# Editing an antibody against a PIN domain-containing protein

The target, a PIN domain-containing protein from Candidatus Lokiarchaeota archaeon: MIILDISSAIHILNGNESLKNVIDKFGADKFGITSPTIFELYHGIYKLRYLKRKIPELNFENLLEDLEDFIKQLHVFSLNERAANLGAKIHMELKGKRQEIDVFDCLIAAIIITNGFKQIITRNQKHFEKIKELVLYTF

The starting antibody Fv: VH: QVQLQQSGDDLVKPGASVKLSCKASGYTSTKYYIDWIKQRPGQGLEWIGRISNDGSRIYYNEIFKGKATLTVDISSSTAYIQLSSLSSEDSAVYFCARLGGGIGGLLYWGQGTSVTVSS VL: DIQMTQSPASLSASVGETVTITCRTSGDDEGELAWYQQKQGKSPQLLVYNEDNLADGVPSRFSGSGSVTQYTLKISSLQPEDFGNYYCQHTYFQLFTFGGGTKVEIK

Folding the sequences together gives this model.
């Protein structure tokens, strides 16, 4: 199981890369996504619709359909109590060492670890390299 | 090899419409987008929109909403752009382009089609 | 729409100099950037994709860098064939935006 983070998922959804090419490149049997990443993806689309210069209605509808299709091809791992606890611990431990990373990155890492996984595809290697339980891949 | 062959240059009257074509050949993947880009004489590049080769997804730059309509003929692997209500501001070179497989950039470009709106 | 500010609008440099072109975006999004060269009367050609990857056949004197809101194209040891126009292009959720362009003149 390899987990896509927000940066790798956005790269695909930006239209510069396809999920099929990513699957073929890494050759893994199963790919997953976490609920904090799903939140960030929807948040980005709604930001284009409601806060920035409003995108055309057709673009907005197509983006939502593309995101739905993208998620349907992946295993979804949700934030539960155990992962929330570990995510808070990771965040505060790193902050105490003056190595603070984004809260959502801590939640993503915690979901991966608490599900017994370790492999993550990210374009933000510097953030996740501080979490020794993870094996980082990039594209 | 992937090639994008665009239709010949056009001279059109104000208020008319024109339909430009971009035929893709040398295939490599089953799903791809054709992007359309405008360049006025001596000016920069302006993205118009993109359409998937099966016509299932279309994205527009808001500025071109109502001006440009993107379509595709799946059987001939040909993408089209129709420009309506032409004015002198529509006089430009129009490019089609496509991403490279696994590359986050427009690797393949057509030769461009020059549209001149006569007064 | 994402606004792109590309600078400078033009520059002149001698062969062998190092030049830098900058693009700035109007947000804090996870957008991605490509760089293109266009010679007069020709179609654009991809130089750099995904911020820092050179396209096949592009000389190593070209390099891209940056992230989030600020991106840079560097041309080390400028050559006579590097004359032309340069464009950045930003992508975020299927919204493609070109920068205003930079004209590079070589003496």
């Amino acid at each position: 199981m390899i987990i896509l983070d927000i940066s790798s998922a956005i790269h695909i959804l930006n239209g510069n890369e396809s999920l099929k090419n990513v699957i073929d490149k890494f050759g893994a049997d199963k790919f997953g996504i976490t609920s904090p990443t799903i939140f960030e993806l929807y948040h980005g689309i709604y930001k284009l619709r409601y806060l920035k210069r409003k995108i055309p209605e057709l673009n907005f509808e197509n983006l939502l359909e593309d995101l739905e299709d993208f998620i349907k091809q992946l295993h979804v791992f949700s934030l539960n109590e155990r992962a929330a606890n570990l995510g808070a611990k990771i965040h505060m431990e790193l902050k105490g060492k003056r190595q603070e990373i984004d809260v959502f990155d801590c939640l993503i890492a915690a979901i991966i670890i608490t599900n017994g996984f370790k492999q993550i595809i990210t374009r933000n290697q510097k953030h996740f390299e501080k979490i020794k339980e993870l094996v980082l891949y990039t594209f | 090899q992937v090639q994008l062959q665009q239709s010949g240059d056009d001279l059109v009257k104000p208020g008319a419409s024109v339909k430009l074509s971009c035929k893709a050949s040398g295939y490599t993947s089953t799903k791809y987008y054709i992007d359309w880009i405008k360049q006025r004489p001596g000016q920069g590049l302006e993205w118009i929109g993109r359409i998937s080769n099966d016509g299932s997804r279309i994205y527009y730059n808001e500025i071109f909403k109502g001006k440009a309509t993107l379509t595709v003929d799946i059987s001939s692997s040909t993408a089209y752009i129709q420009l309506s209500s032409l004015s002198s501001e529509d006089s430009a070179v129009y490019f089609c382009a496509r991403l490279g497989g696994g590359i986050g950039g427009l690797l393949y470009w057509g030769q461009g089609t020059s549209v001149t709106v006569s007064s | 729409d994402i606004q792109m500010t590309q600078s400078p609008a033009s520059l002149s440099a001698s062969v062998g100099e190092t030049v830098t072109i900058t693009c700035r975006t109007s947000g804090d999004d996870e957008g991605e950037l490509a760089w293109y060269q266009q010679k007069q009367g020709k179609s654009p050609q991809l130089l750099v994709y995904n911020e820092d990857n050179l396209a096949d056949g592009v000389p190593s004197r070209f390099s891209g860098s940056g992230s989030v809101t600020q991106y840079t194209l560097k041309i080390s040891s400028l050559q006579p064939e590097d004359f032309g126009n340069y464009y950045c292009q930003h992508t975020y959720f299927q919204l493609f935006t070109f920068g205003g362009g930079t004209k590079v003149e070589i003496k």

The site is largely helical. The light chain's CDR-L3 covers a nonpolar patch around target I10, I45, L48 and L63, beside the polar H11, N14 and N16. The heavy chain's CDR-H2 lies along a helix bearing N62 and the acidic E65, D66 and D69.

Antibody residues are marked heavy or light, all others belong to the target, and numbering is sequential along each chain. Each mutant is built from the baseline, the best design so far, and compared with it. All structures and binding effects here are computed, and none is measured.

## Heavy Y59Q and light F93N

Heavy Y59 rests on N59, N62 and L63 and hydrogen-bonds to N62 and D66, while light F93 fills the nonpolar patch. What happens when both rings become amides?

Predicted affinity decreases sharply, and no reliable pose emerges. Smaller polar groups probably cover these surfaces poorly, though either edit could be responsible.

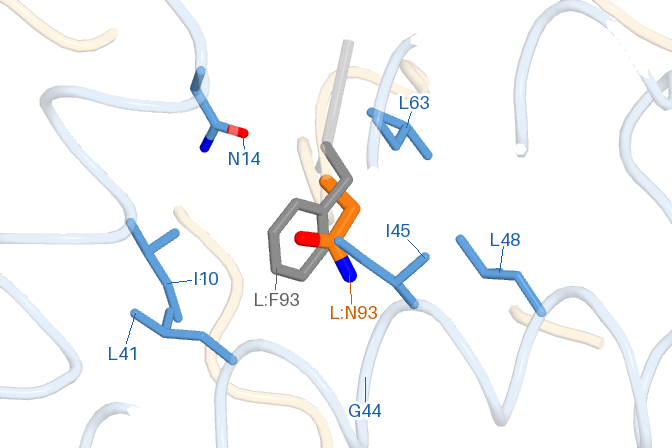
Light F93N, old side chain gray and new orange, with target residues including I45, L48 and L63 in blue. Dashes in these pictures mark polar contacts in a single prediction; the description keeps to bonds found in a majority of the models.

## Light G31K and F96H

Light G31 grazes N14, and light F96 grazes N14 and N16. How do lysine and histidine fare here?

The mutant is expected to be a weaker binder. Neither new residue holds a contact, although heavy R50 and light Q94 gain hydrogen bonds to the target backbone. The contacts do not explain the decline.

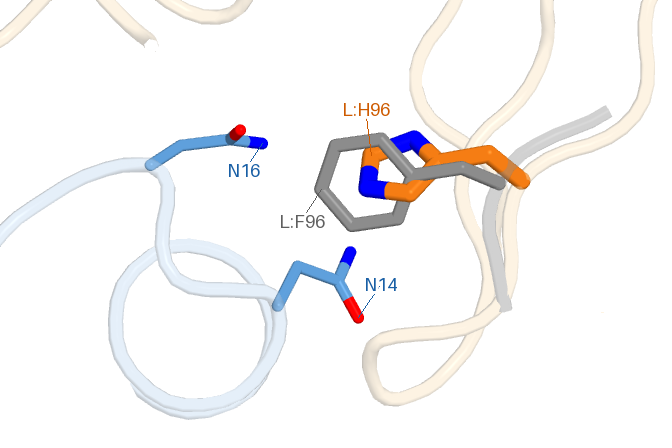
Light F96H with target N14 and N16.

## Light E30N and F93L

Light E30 lies against I10. Light F93 touches L13, L41, G44, I45, L48 and L63, and its backbone bonds to N14. What follows from removing the charge and swapping the ring for leucine?

The pair is predicted to improve binding and enters the baseline. Light N30 stays on I10. Light L93 gives up L13 and L41 but adds I10 and keeps the rest. Leucine may fit the patch more comfortably, or a neutral neighbor may suit I10.

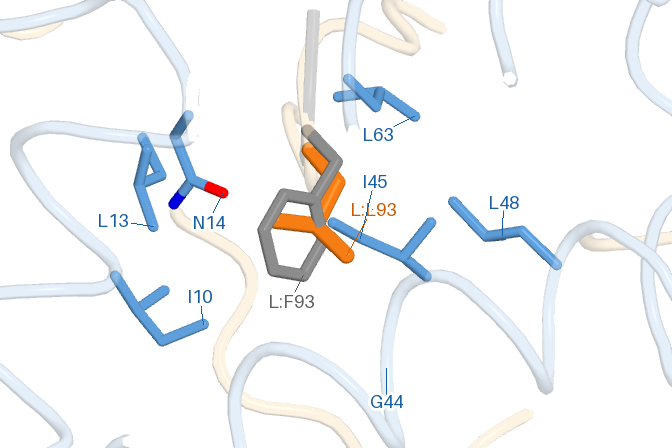
Light F93L with target I10, N14, I45, L48 and L63.

## Heavy R50Y and light L93I

Heavy R50 only brushes N14 and G15, whereas light L93 sits in the nonpolar patch. What do tyrosine and a leucine isomer do?

They are predicted to be severely damaging, leaving no dependable pose. Isoleucine branches nearer the backbone and may fit poorly, or the rigid tyrosine may crowd the interface.

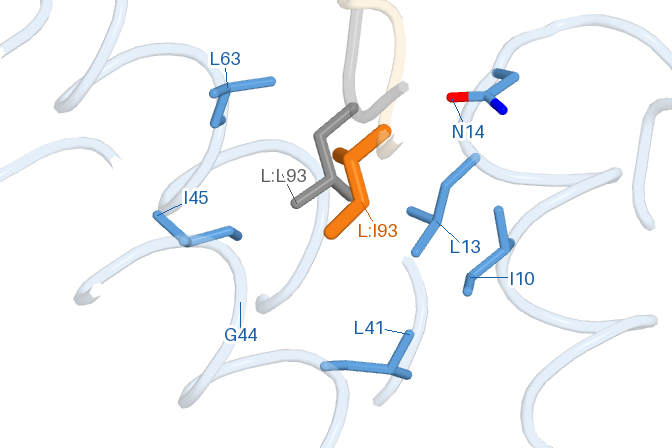
Light L93I with target I10, N14, I45 and L63.

## Light L95F and F96H

Light L95 leans on R53, and light F96 lies at the edge of N14 and N16. How does binding respond to phenylalanine and histidine?

Predicted affinity decreases. Light F95 keeps R53 and adds N59, while light H96 again finds no lasting partner. Two declines share light F96H, which casts suspicion on it without isolating it.

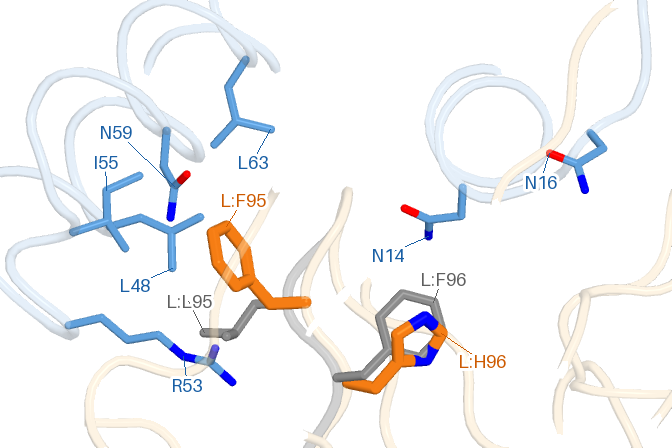
Light L95F and F96H with target N14, N16, R53 and N59.

## Heavy G101S, heavy I103M and light E32Y

Heavy G101 has no stable contact, and heavy I103 skims N16. Light E32 hydrogen-bonds to H11, N14 and N16 and forms a salt bridge with R123. What comes of changing all three?

This mutant is expected to be a stronger binder and becomes the baseline. Light Y32 hydrogen-bonds to H11 and R123 and packs against both and F139, while heavy S101 and M103 make only glancing contacts. The ring's broad packing plausibly outweighs the lost salt bridge, although the heavy edits may contribute.

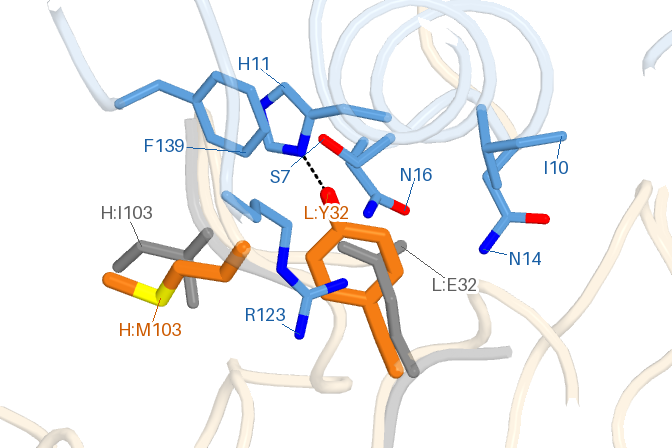
Light E32Y and heavy I103M with target H11, N16, R123 and F139.

## Heavy G102D and light T91Y

In this baseline, heavy G102 makes a backbone-to-backbone hydrogen bond with N16, and light T91 bonds to N14. What is the effect of larger side chains?

They are predicted to impair binding greatly. Heavy D102 loses the N16 bond. Light Y91 reaches the N14 backbone, but heavy R50 loses its bond there and light Q94 stops packing on N14. Crowding around these asparagines is a likely cause.

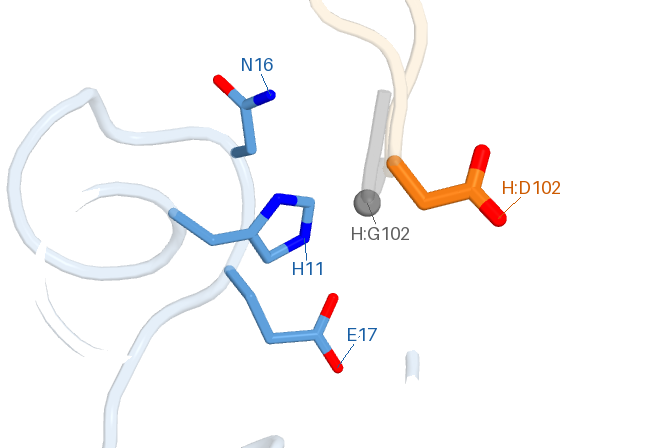
Heavy G102D with target H11, N16 and E17.

## Heavy G102Q and light Y32Q

Heavy G102 pairs with the N16 backbone, and light Y32 covers H11, R123 and F139. How does glutamine serve at both positions?

A weaker binder is expected. Heavy Q102 trades N16 for E17. Light Q32 bonds to H11, N14 and N16 but leaves R123 and F139. Those hydrogen bonds apparently cannot make up for the lost ring and backbone pairing.

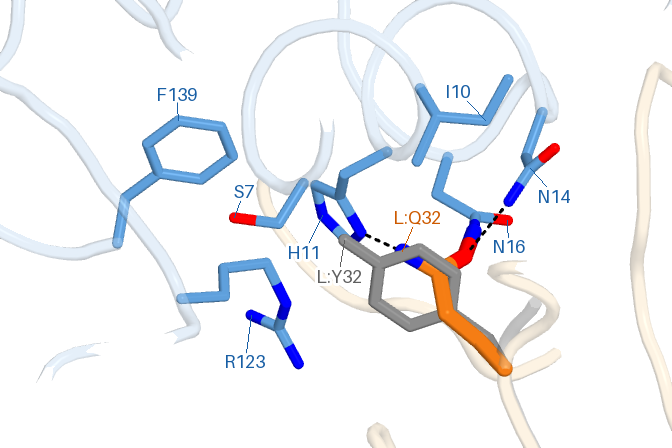
Light Y32Q with target H11, N14, N16, R123 and F139.

## Heavy L99K and G104H

Heavy L99 lightly touches G15 and N16, and heavy G104 just reaches N16. What do lysine and histidine bring?

Predicted affinity decreases steeply. Heavy K99 bonds to the G15 backbone and heavy H104 to H11, but the bonds from heavy R50 to N14 and heavy G102 to N16 vanish. The added bulk seems to displace more valuable contacts.

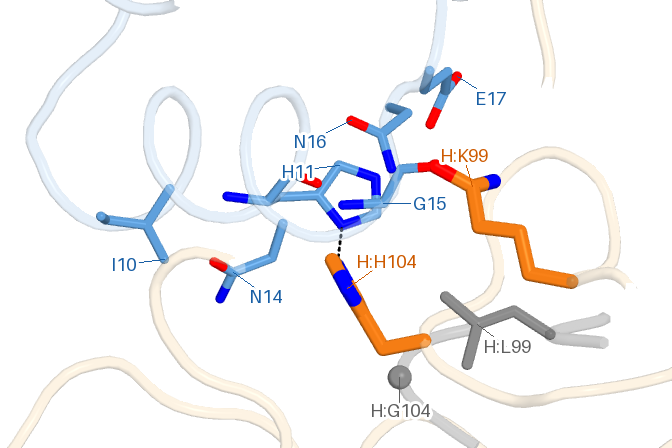
Heavy G104H and L99K with target H11, N14, G15 and N16.

## Heavy R50Q and light L93F

Heavy R50 bonds to the N14 backbone. Light L93 occupies the patch and bonds to N14 through its own backbone. What happens with glutamine and the original phenylalanine?

The edits are predicted to be damaging. Light F93 reaches more of the patch, yet both N14 bonds disappear, as does the bond from light Q94 to L13. Wider nonpolar contact evidently need not compensate for a disrupted polar network.

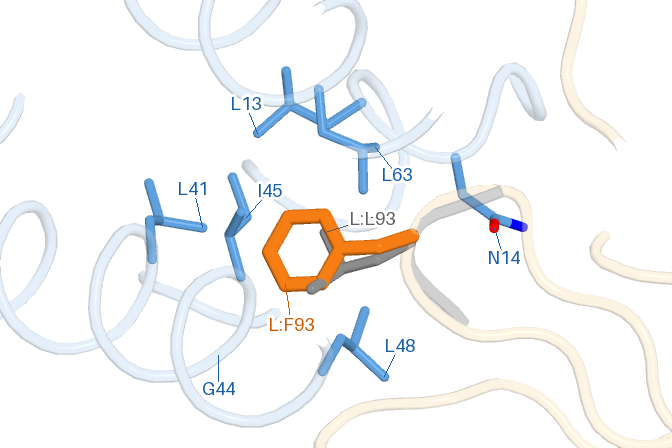
Light L93F with target L13, N14, L41, I45 and L63.

## Heavy R57E, Y59A and G102P

Heavy R57 forms salt bridges with E65, D66 and D69, heavy Y59 lies along the same helix, and heavy G102 pairs with N16. What results from replacing all three?

The mutant is expected to be a far weaker binder, with no trustworthy pose. Each edit could contribute: glutamate would face like charges, alanine removes packing, and proline lacks a backbone NH.

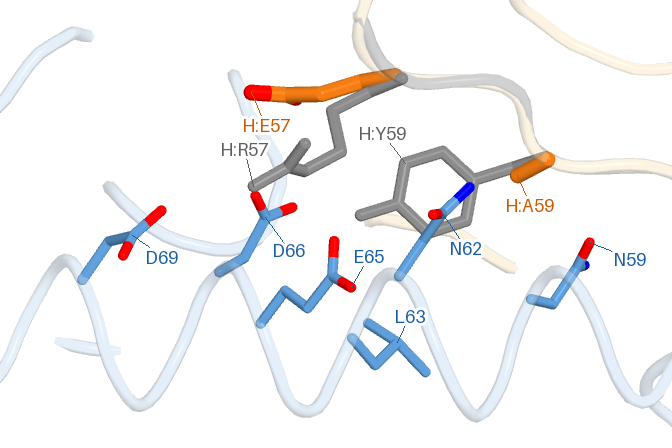
Heavy R57E and Y59A, overlaid on the baseline pose, with target N62, E65, D66 and D69.

## Heavy I58R, heavy G102D and light Y92G

Heavy I58 and G102 use their backbones to bond to N62 and N16 respectively, and light Y92 rests on I10. Where does this combination leave binding?

A large decrease in affinity is predicted. Both backbone bonds survive, but heavy D102 sits near the like-charged E17. Light G92 bonds to N14, while light L93 loses I10, L48 and N14. Repulsion and a loosened CDR-L3 are both plausible causes.

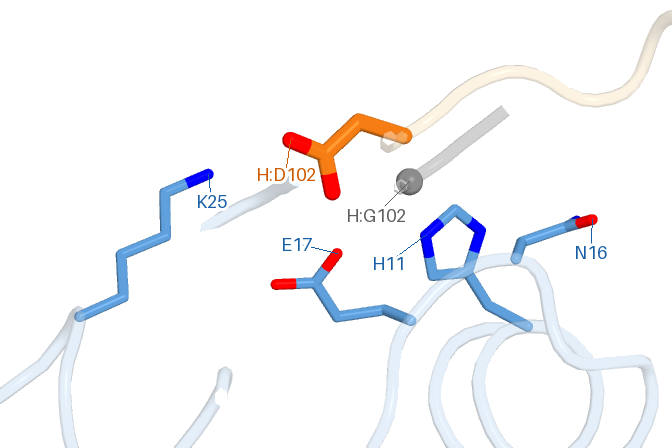
Heavy G102D with target H11, N16, E17 and K25.

## Heavy R57Q and light N30K

Heavy R57 faces the acidic helix, and light N30 touches I6, S7 and I10. What happens when one position loses a positive charge and the other gains one?

The pair is predicted to be tolerated, with little change, and is not kept. Heavy Q57 only skims N62 and D66, while light K30 retains I6 and I10. The salt bridges seem dispensable, unless the lysine offsets their loss.

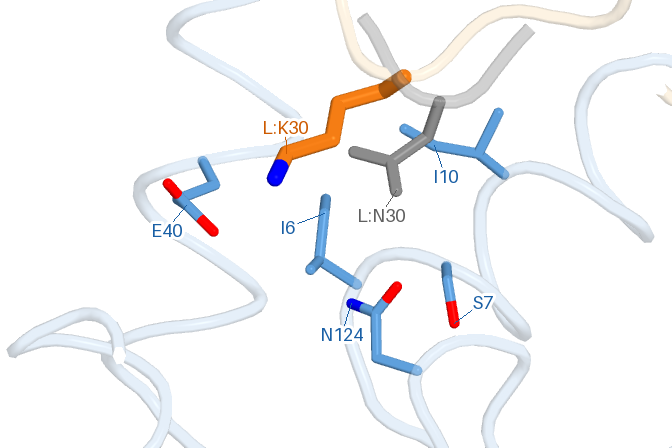
Light N30K with target I6, S7, I10 and E40.

## Heavy R57L and light T91S

Besides its salt bridges, heavy R57 packs against N62 and D66. Light T91 hydrogen-bonds to N14. How do leucine and serine compare?

Predicted affinity increases, and both edits join the baseline. Heavy L57 preserves the packing and light S91 the hydrogen bond. Heavy T30, Y33 and L99 gain contact with K20, G15 and N16 respectively, while heavy Y59 loses its D66 bond. Packing may matter more than charge on this helix, though the edits' shares are unknown.

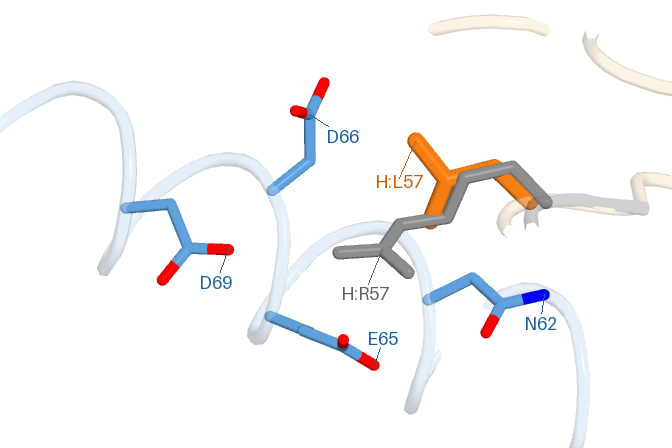
Heavy R57L with target N62, E65, D66 and D69.

## Heavy T30I and light Y92K

Heavy T30 meets K20, and light Y92 lies across I10 and L48. What do isoleucine and lysine do here?

They are predicted to impair binding severely. The pose shifts, heavy I30 merely brushes D69, light K92 holds no contact, and light L93 loses I45. A charge probably substitutes poorly for a ring on this nonpolar surface, though the heavy edit may share the blame.

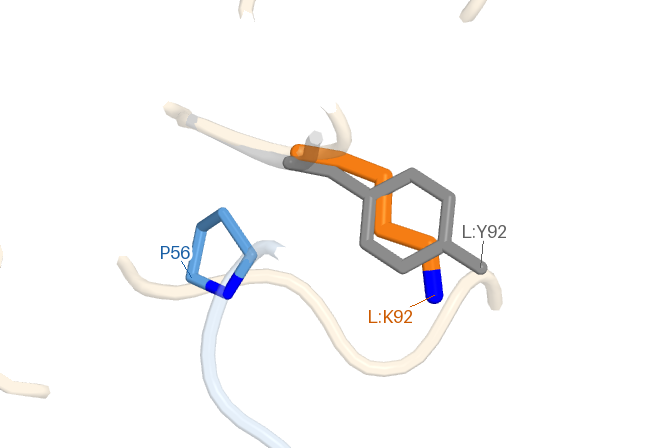
Light Y92K, with the baseline antibody overlaid on the mutant's pose, and target P56.

## Heavy S56T and light L95V

Heavy S56 grazes N62, and light L95 now grazes L48. What is the effect of two small branched side chains?

Predicted affinity is essentially unchanged, so the baseline stands. Light V95 packs on L48 and R53, heavy T56 makes no lasting contact, and heavy T30 leaves K20. These peripheral changes may be minor or may cancel.

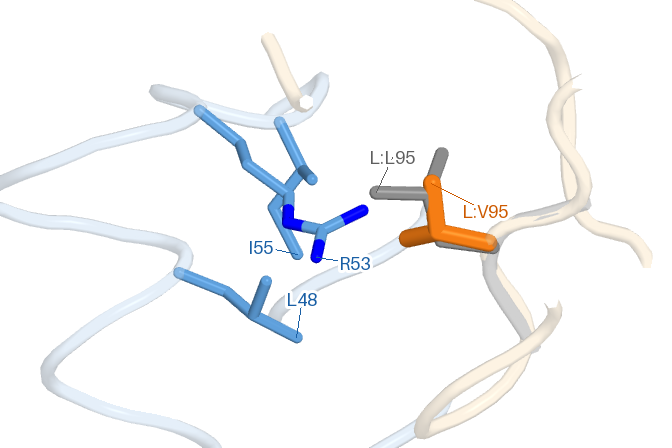
Light L95V with target L48, R53 and I55.

## The resulting design

The best design carries heavy R57L, G101S and I103M with light E30N, E32Y, T91S and F93L. It is expected to be a much stronger binder than the start, with a confidently modelled interface.

Its sequence: VH: QVQLQQSGDDLVKPGASVKLSCKASGYTSTKYYIDWIKQRPGQGLEWIGRISNDGSLIYYNEIFKGKATLTVDISSSTAYIQLSSLSSEDSAVYFCARLGSGMGGLLYWGQGTSVTVSS VL: DIQMTQSPASLSASVGETVTITCRTSGDDNGYLAWYQQKQGKSPQLLVYNEDNLADGVPSRFSGSGSVTQYTLKISSLQPEDFGNYYCQHSYLQLFTFGGGTKVEIK

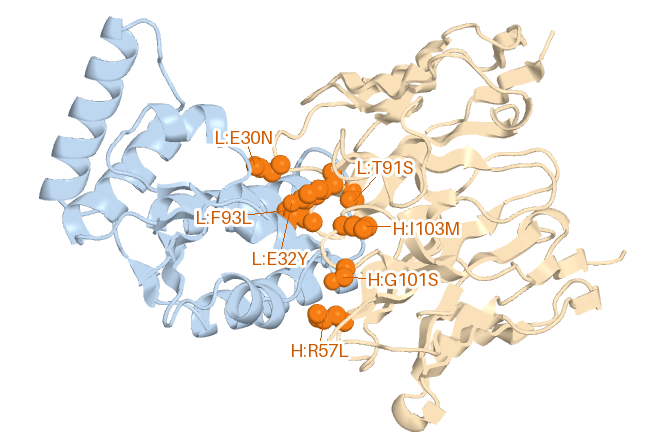
The whole final complex, target pale blue and antibody pale orange, with side chains that differ from the start as orange spheres.

## What this target wants

Because edits come in groups, preferences at single positions are inferences. On the patch around I10, I45 and L48, the predictions favor leucine at light 93 beside tyrosine at light 92. They also favor tyrosine at light 32, against H11 and R123, and at heavy 59, along N59, N62 and L63. The acidic helix appears not to need a positive partner, since leucine serves at heavy 57.

Around N14 and N16, the predictions favor an intact hydrogen-bond network: arginine at heavy 50, glycine at heavy 102, a small hydroxyl side chain at light 91, and the backbones of light L93 and Q94.

They disfavor added bulk near these asparagines, acidic side chains facing E17 or D66, histidine at light 96, and replacing those tyrosines with smaller or charged residues. New contacts tend to be a poor trade when they displace the bonds to N14 and N16.